# Designing a minibinder against a Selenomonas DUF7768 protein

The target is a DUF7768 domain-containing protein from Selenomonas.

Target sequence: MIEFRNHEGYADPTAHAALTKVFRQNQFVYICSPYRDSPHVNVMRARQYCKFAVSSGRIPIAPHLYFPQFLSEIKERGKAMSMNLELLRLCGEVWVFGERITEGMEAEIAHAGRLQKNIRYFTTKCEEVSG

Starting binder sequence: SEEAQRTARRLLQELVDEGVNTDEEVQRFVDGLDRIAGRVSPSPLTFLAGMLVFQLLPPDHPEIYAEARRYGRAWADEQ

A model of the two together, with the target as the first chain:
Amino acid sequence: MIEFRNHEGYADPTAHAALTKVFRQNQFVYICSPYRDSPHVNVMRARQYCKFAVSSGRIPIAPHLYFPQFLSEIKERGKAMSMNLELLRLCGEVWVFGERITEGMEAEIAHAGRLQKNIRYFTTKCEEVSG
Amino acid sequence: SEEAQRTARRLLQELVDEGVNTDEEVQRFVDGLDRIAGRVSPSPLTFLAGMLVFQLLPPDHPEIYAEARRYGRAWADEQ
């Protein structure tokens, strides 16, 4: 669970409740796709996947497009992975893109399976395939 | 905190409803960020809005990207 705190160190139940309500009112989908082996190309593709989710009436959650912008990939990798998994938990579905499943993607898919999330698979052209 | 939550939720809904990154969407998002800029503790909703910026906003908005990075770093430092 992502723990939200006010400046006094207490959990902020108002902020947590608002985020939970937003996730329940809109269909959020976790975008599972490659990043590290070719960041330039993979970022471009992931943005296309996010636009596909929007065109499908969903709100995309792709933390691998955001966290590398401000977290150290060496010193803070564990924190980023932990936050990715918590955001995945809040999403209704997990959408996996591409044929190559990286080590990081395997961890996300396994976590989604443990949470019994609906996992859908797509090609890099956003065409759904049988899982 | 409640005002920030309403602003971030409005921006999220507007991004979803439009489905397109336009100058108008950028301006509404910037206005929302400006309303919550300077808060002592970053809102979880501003963190989510910053994520959607990098997911959906064209990369030719460097000042918005910089703001989103700043809020993301601040949020991460509190975790």

All structures and binding outcomes here are computed predictions, not measurements.

## The aromatic patch and the second helix

The first design puts tyrosine in place of Phe47, leucine in place of Arg73 and leucine in place of Glu78. Phe47 lies against target Tyr66, Phe67 and Leu87. Arg73 meets target Phe70 and forms a salt bridge with target Glu76, while Glu78 has no steady partner. The predicted outcome is a loss of affinity. Tyr47 only grazes target Tyr66, and Leu73 stays against Phe70 without the salt bridge or the arginine's hydrogen bond to the Phe70 backbone. Either change could be responsible.

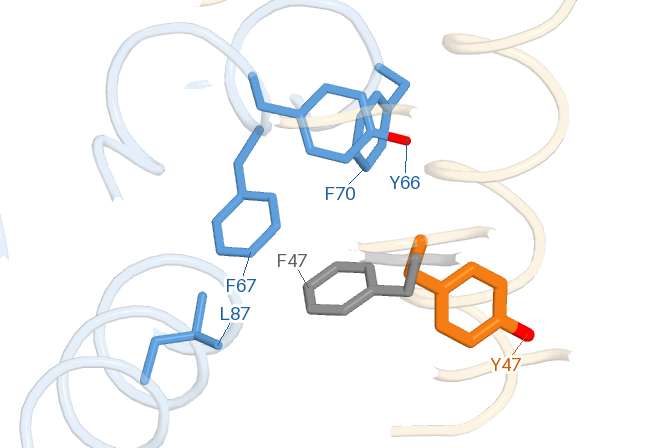
Tyrosine in place of Phe47 near target Tyr66, Phe67, Phe70 and Leu87, with the old side chain gray, the new one orange and target residues blue. Here and below, any dashes link polar atoms that lie close in one sampled model; some don't hold up in repeat predictions, and the text doesn't count them.

Next comes alanine in place of Arg35, a second-helix residue without steady target contact. Predicted binding surpasses that of the parent sequence. Ala35 brushes target Arg24, and the binder shifts, bringing its Phe29 against target Val54 and its Ile36 against target Phe28 and Leu90. Removing a long, positive side chain near a target arginine may let this helix settle. Ala35 is carried forward.

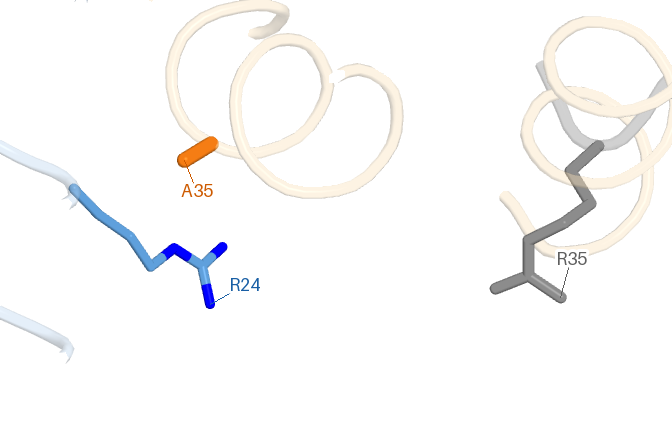
Alanine in place of Arg35 near target Arg24, with the old binder laid onto the new pose.

Consider tyrosine in place of Leu33, tyrosine in place of Gly72 and tryptophan in place of Arg73. Leu33 touches target Phe28, the Gly72 backbone bonds to target Tyr66, and Arg73 pairs with target Glu76. Modelled affinity is greatly lowered. Tyr72 lodges among target Phe67, Phe70, Leu71 and Met83, but the salt bridge goes, Tyr33 leaves Phe28, and the newly gained second-helix contacts disappear. The added bulk probably displaces the binder.

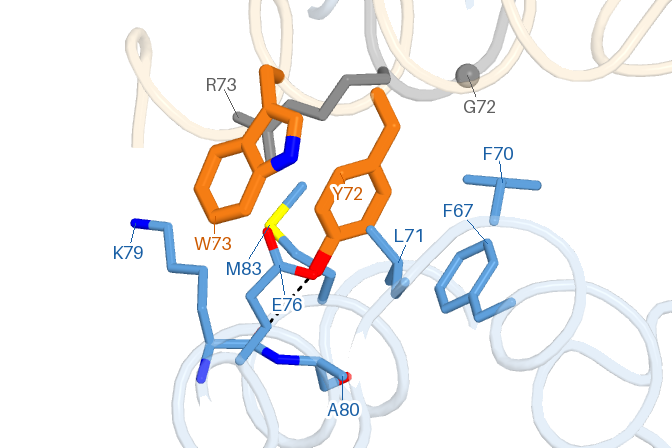
Tyrosine in place of Gly72 and tryptophan in place of Arg73 near target Phe70, Leu71, Glu76 and Met83, with the old binder laid onto the new pose.

Another design has arginine in place of Gln5, leucine in place of Phe29 and alanine in place of Met51. Gln5 has no steady partner, Phe29 rests on target Val54 and Ile59, and Met51 reaches target Pro63, Tyr66 and Leu87. The prediction is a gain of affinity. Arg5 stays free, Leu29 keeps the same partners, and Ala51 retains only Tyr66. Binder Val20, Glu25 and Arg28 now engage target Lys51, Val54 and Gly57, respectively. Smaller side chains may allow closer seating, though no single replacement can be credited. All three join the parent sequence.

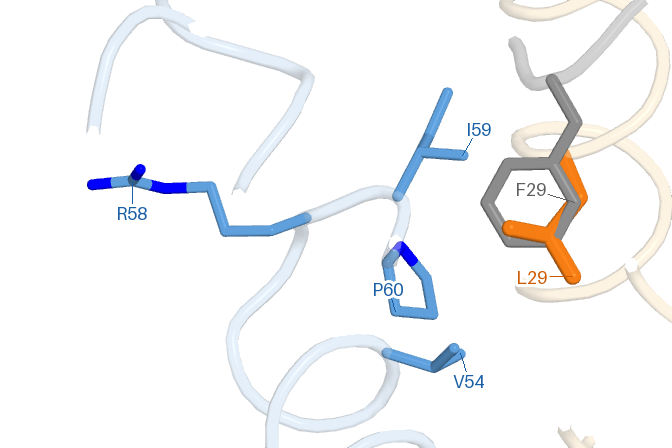
Leucine in place of Phe29 beside target Val54, Arg58, Ile59 and Pro60.

Leucine in place of Asp31, glutamine in place of Ala35 and phenylalanine in place of Ser41 alter positions with no steady target contact. Predicted binding trails that of the parent sequence by far. Gln35 finds target Phe23 and Phe41 finds target Phe67 and Leu87, but the binder moves and its Val20, Glu25 and Arg28 lose their contacts. The new packing seems to come at the expense of the existing fit.

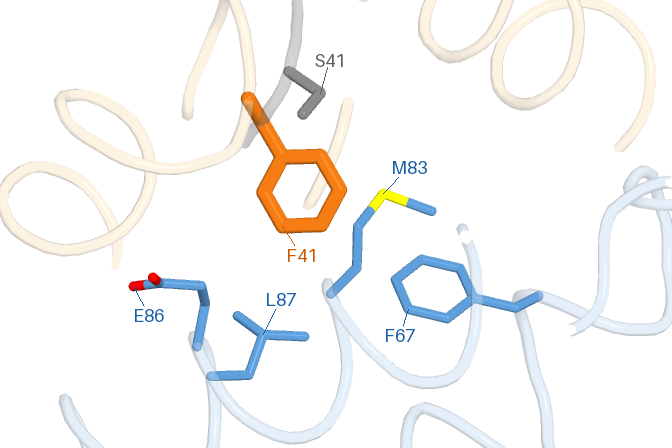
Phenylalanine in place of Ser41 near target Phe67, Met83, Glu86 and Leu87.

## The second and third helices

Take lysine in place of Glu25, valine in place of Ile36 and leucine in place of Phe54. Glu25 touches target Val54, and Ile36 touches target Phe28. Phe54 lies on target Tyr66 and Gln69, with its backbone bonded to target Arg47. Computed affinity is sharply lowered. Leu54 preserves those contacts, but in the shifted pose Lys25 leaves Val54 and Val36 moves to target Ala18, suggesting that the trouble lies in the second helix.

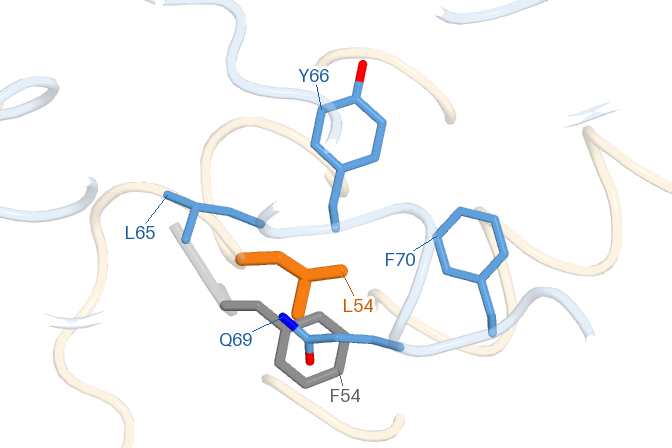
Leucine in place of Phe54 beside target Leu65, Tyr66, Gln69 and Phe70.

The same positions, with the same original partners, now receive arginine in place of Glu25, threonine in place of Ile36 and proline in place of Phe54. The predicted outcome is a large loss of affinity. Arg25 bonds to the backbone of target Gly57, Thr36 has no steady partner, and Pro54 keeps target Arg47 and Tyr66 but loses Gln69. The binder again shifts. Proline may also strain the third helix, but the effects cannot be separated.

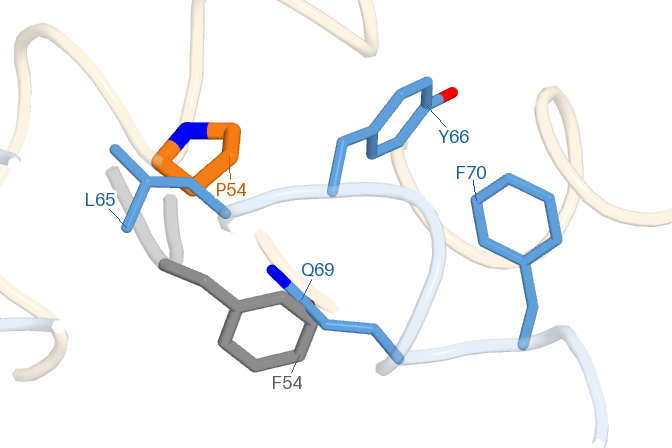
Proline in place of Phe54 beside target Leu65, Tyr66, Gln69 and Phe70.

A further design has leucine in place of Ala35, tyrosine in place of Phe54 and valine in place of Pro58. Ala35 has no steady contact, Phe54 rests on target Tyr66 and Gln69, and Pro58 skims target Arg47. Predicted binding falls far behind that of the parent sequence. The complex cannot be modelled reliably, so there are no contacts to explain the loss.

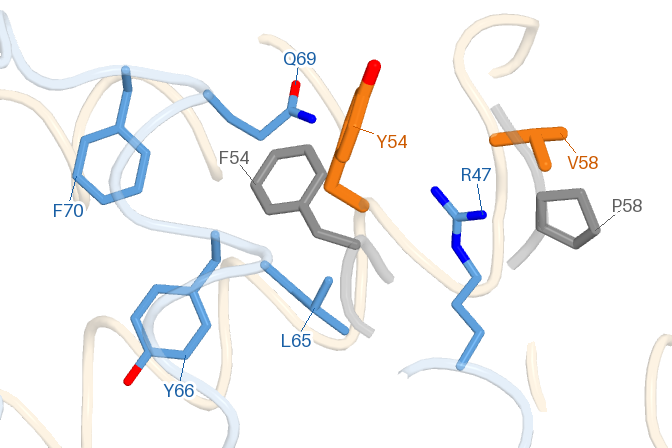
Tyrosine in place of Phe54 and valine in place of Pro58 near target Arg47, Tyr66 and Gln69, with the variant laid onto the earlier design's pose.

Consider alanine in place of Gly50, which makes no steady target contact from the third helix. Expected affinity is neither appreciably raised nor lowered. Ala50 also stays clear of the target, so there appears to be room for its methyl group, although binder Arg28 slips off target Gly57. The parent sequence keeps glycine.

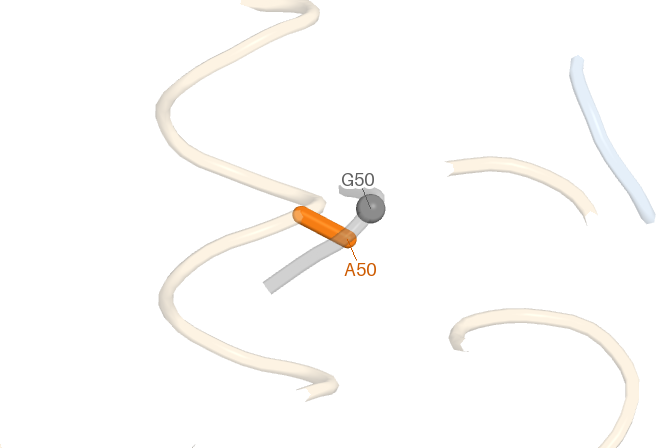
Alanine in place of Gly50, with no target residue close enough to be drawn.

## Around target Pro60 and Phe28

Isoleucine in place of Ala51, serine in place of Leu52 and tryptophan in place of Leu57 come together. Ala51 touches target Tyr66, Leu52 covers target Pro60, and Leu57 grazes target Arg47. The prediction is a large loss of affinity. Ile51 adds target Ile61 and Trp57 still only grazes Arg47, while Ser52 loses Pro60 and the pose shifts. Crowding at position 51 or lost packing at 52 could each contribute.

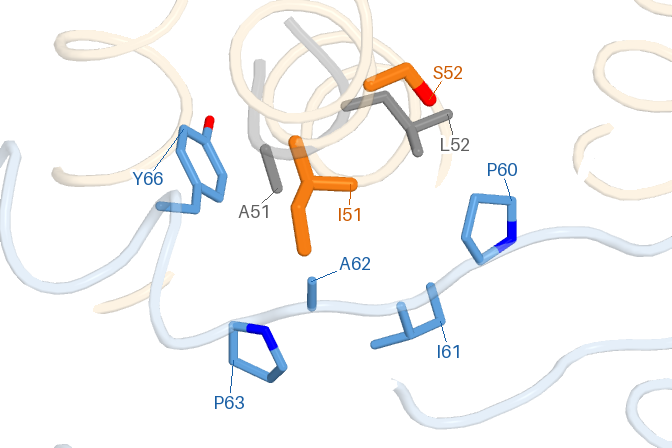
Isoleucine in place of Ala51 and serine in place of Leu52 beside target Pro60, Ile61, Pro63 and Tyr66.

The next design has lysine in place of Arg28, lysine in place of Ser43 and serine in place of Gln55. Arg28 bonds to the backbone of target Val54, and Ser43 has no steady partner. Gln55 nestles among target Cys50, Ile61, Ala62, Leu65 and Tyr66, hydrogen-bonding to the backbone of Pro60 and Ala62. Modelled binding trails that of the parent sequence badly. Neither lysine engages the target, and Ser55 keeps only Cys50. Serine is probably too short to reach that backbone, though the loss of Arg28 may matter too.

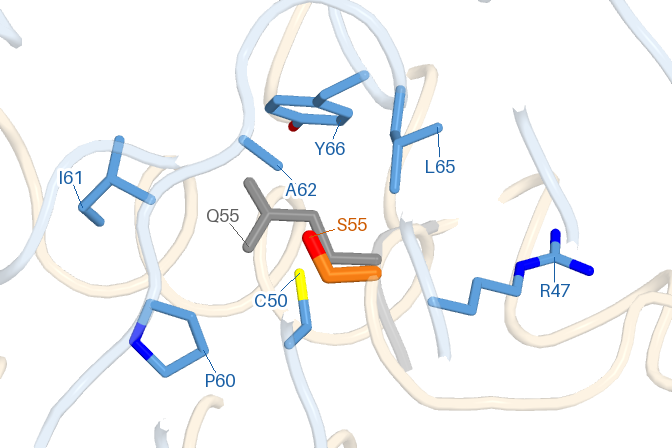
Serine in place of Gln55 among target Cys50, Pro60, Ile61, Ala62, Leu65 and Tyr66.

Now take just threonine in place of Ile36, whose side chain lies on target Phe28. Predicted affinity is lowered. Thr36 meets target Val22 instead, and as the binder shifts its Phe47 leaves target Phe70. A smaller, more polar residue probably holds the aromatic ring less well, in keeping with valine's earlier departure from it.

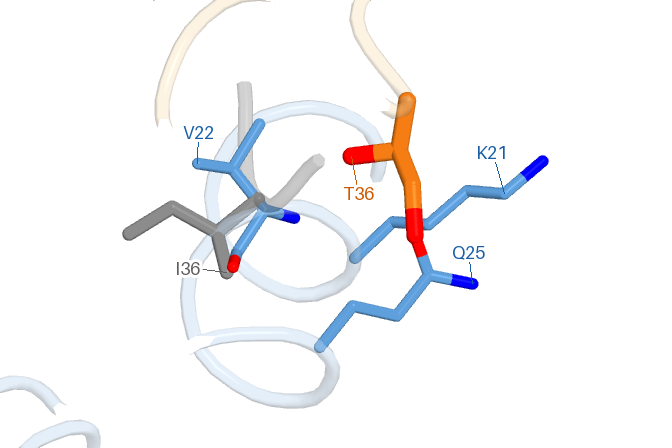
Threonine in place of Ile36 near target Lys21, Val22 and Gln25, with the old binder laid onto the new pose.

Alanine in place of Leu52 trims the side chain that covers target Pro60. The computed outcome is a large loss of affinity. Like serine before it, alanine makes no steady contact, and the binder moves, losing its hold on target Lys51 and Gly57. Leucine's hydrophobic reach appears to help position the whole binder.

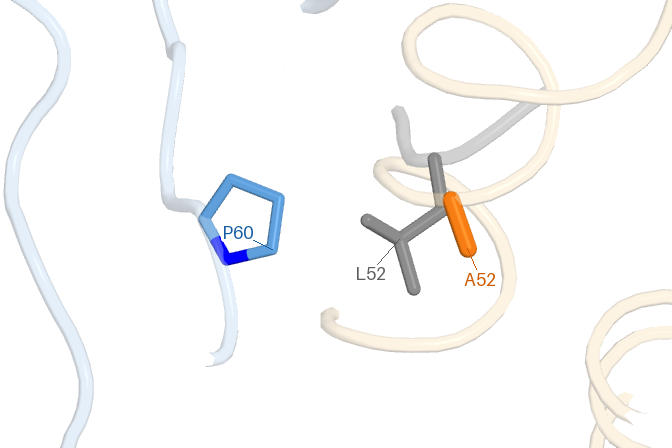
Alanine in place of Leu52 beside target Pro60.

Leucine in place of Phe54 returns on its own, at the position facing target Arg47, Tyr66 and Gln69. Predicted binding resembles that of the parent sequence, which stays unchanged. Leu54 keeps the packing and the backbone hydrogen bond, so an aromatic ring seems unnecessary. The earlier loss involving this replacement probably arose from Lys25, Val36 or the combination.

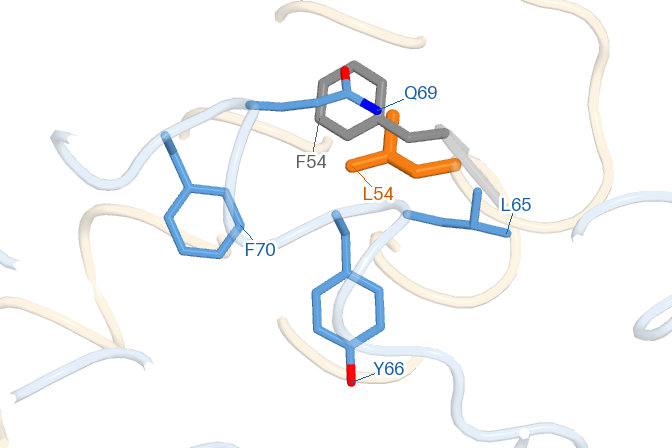
Leucine alone in place of Phe54 beside target Leu65, Tyr66, Gln69 and Phe70.

## The surface around target Val54

Consider leucine in place of Glu25, which rests against target Val54. Modelled affinity is greatly lowered. Leu25 moves to target Ile59, binder Leu29 leaves Val54, and binder Val20 loses its bond to target Lys51. Lysine and arginine here also accompanied a shifted pose. Glutamate may help set the helix's position, though the contacts do not show why its charge would matter.

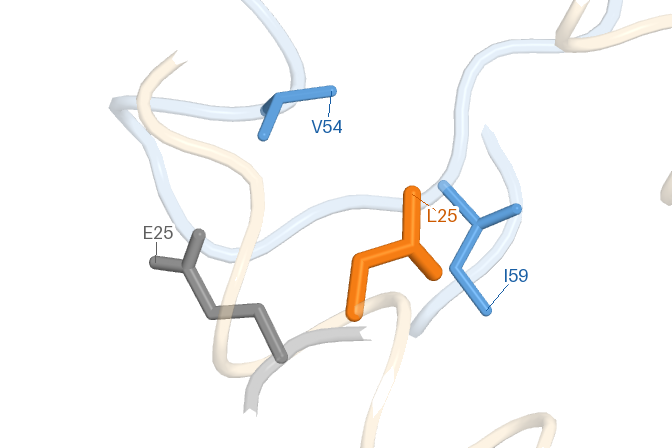
Leucine in place of Glu25 near target Val54 and Ile59, with the old binder laid onto the new pose.

Tyrosine in place of Leu29 changes the residue lying across target Val54 and Ile59. The predicted outcome is a large loss of affinity. Tyr29 keeps only Ile59, and binder Val20, Glu25 and Arg28 lose contacts as well. Phenylalanine once reached both partners, so the hydroxyl may be a poor fit for this nonpolar spot, perhaps compounded by the ring's bulk.

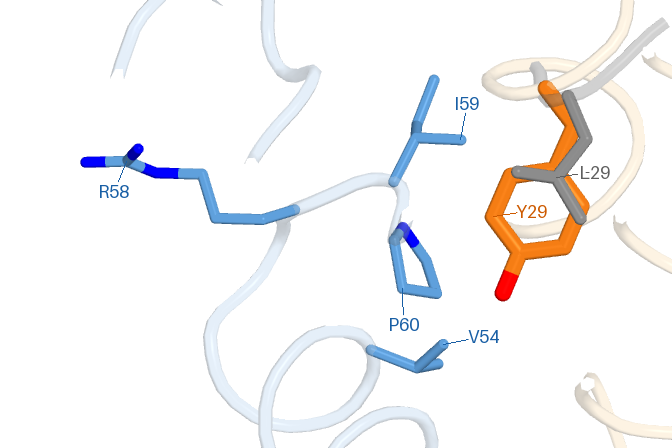
Tyrosine in place of Leu29 beside target Val54, Arg58, Ile59 and Pro60.

Tryptophan in place of Arg28 alters a residue that touches target Gly57 and bonds to the backbone of target Val54. Computed binding falls well behind that of the parent sequence, a large drop. Trp28 lies against both residues but makes no hydrogen bond. Lysine also lacked that bond, whereas losing the Gly57 contact was tolerated in other designs, so the guanidinium's bond to the backbone is probably what counts.

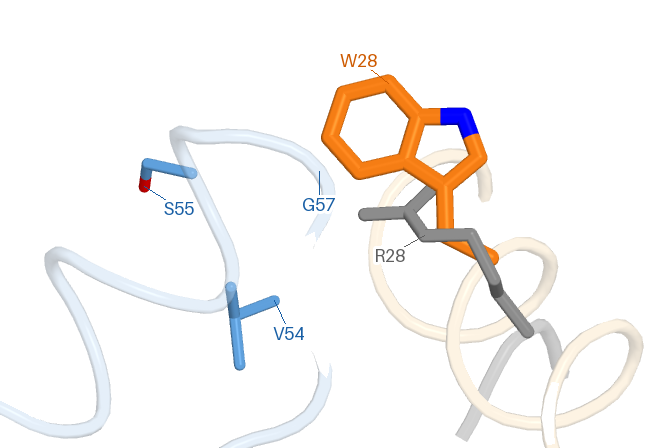
Tryptophan in place of Arg28 beside target Val54, Ser55 and Gly57.

Take glutamine in place of Leu29, tryptophan in place of Ile36 and isoleucine in place of Phe54. The original residues touch target Val54 and Ile59, target Phe28, and target Tyr66 and Gln69, respectively. Predicted affinity is sharply lowered. Ile54 keeps its partners, but Gln29 only skims its own, and Trp36 trades Phe28 for target Arg24 and Leu90. Weakened second-helix packing is the likeliest explanation.

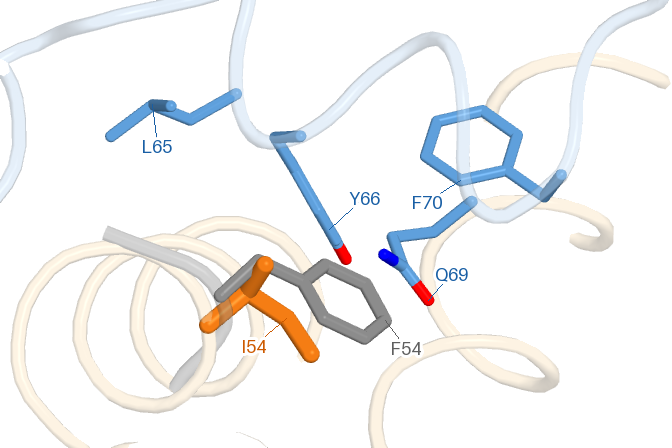
Isoleucine in place of Phe54 beside target Leu65, Tyr66, Gln69 and Phe70.

## The complex as a whole

The best design carries arginine in place of Gln5, leucine in place of Phe29, alanine in place of Arg35 and alanine in place of Met51. It is predicted to bind far better than the starting binder, with a confidently modelled interface.

Final binder sequence: SEEARRTARRLLQELVDEGVNTDEEVQRLVDGLDAIAGRVSPSPLTFLAGALVFQLLPPDHPEIYAEARRYGRAWADEQ

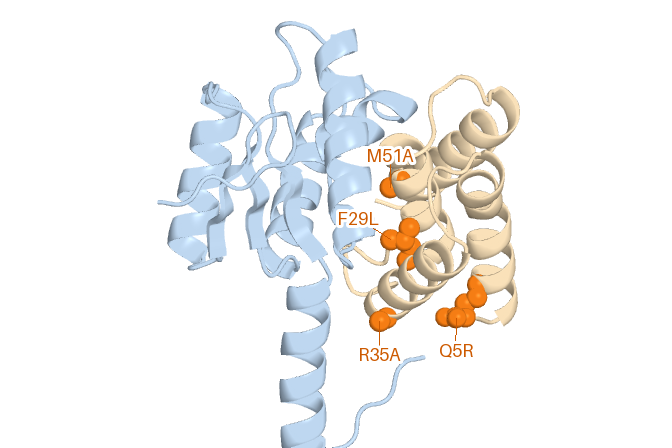
The whole final complex, with the target pale blue, the binder pale orange and the side chains that differ from the start as orange spheres.

The predictions favor a binder whose second and third helices sit snugly on the target. Single replacements support glutamate at binder position 25 and leucine at 29 against target Val54, arginine at 28 for that residue's backbone, isoleucine at 36 on target Phe28, and leucine at 52 on target Pro60. Alanine is preferred to arginine at 35. Position 54 accepts phenylalanine or leucine, and position 50 glycine or alanine.

With less certainty, since they were changed only in combination, the predictions favor binder Phe47 on the target's aromatic patch, a small residue at 51, Gln55 bonded to the backbone of target Pro60 and Ala62, and Arg73 paired with target Glu76. They disfavor shortening the hydrophobic side chains at 36 and 52, placing polar groups at 29, and adding bulk that wins local contacts while dislodging the second helix.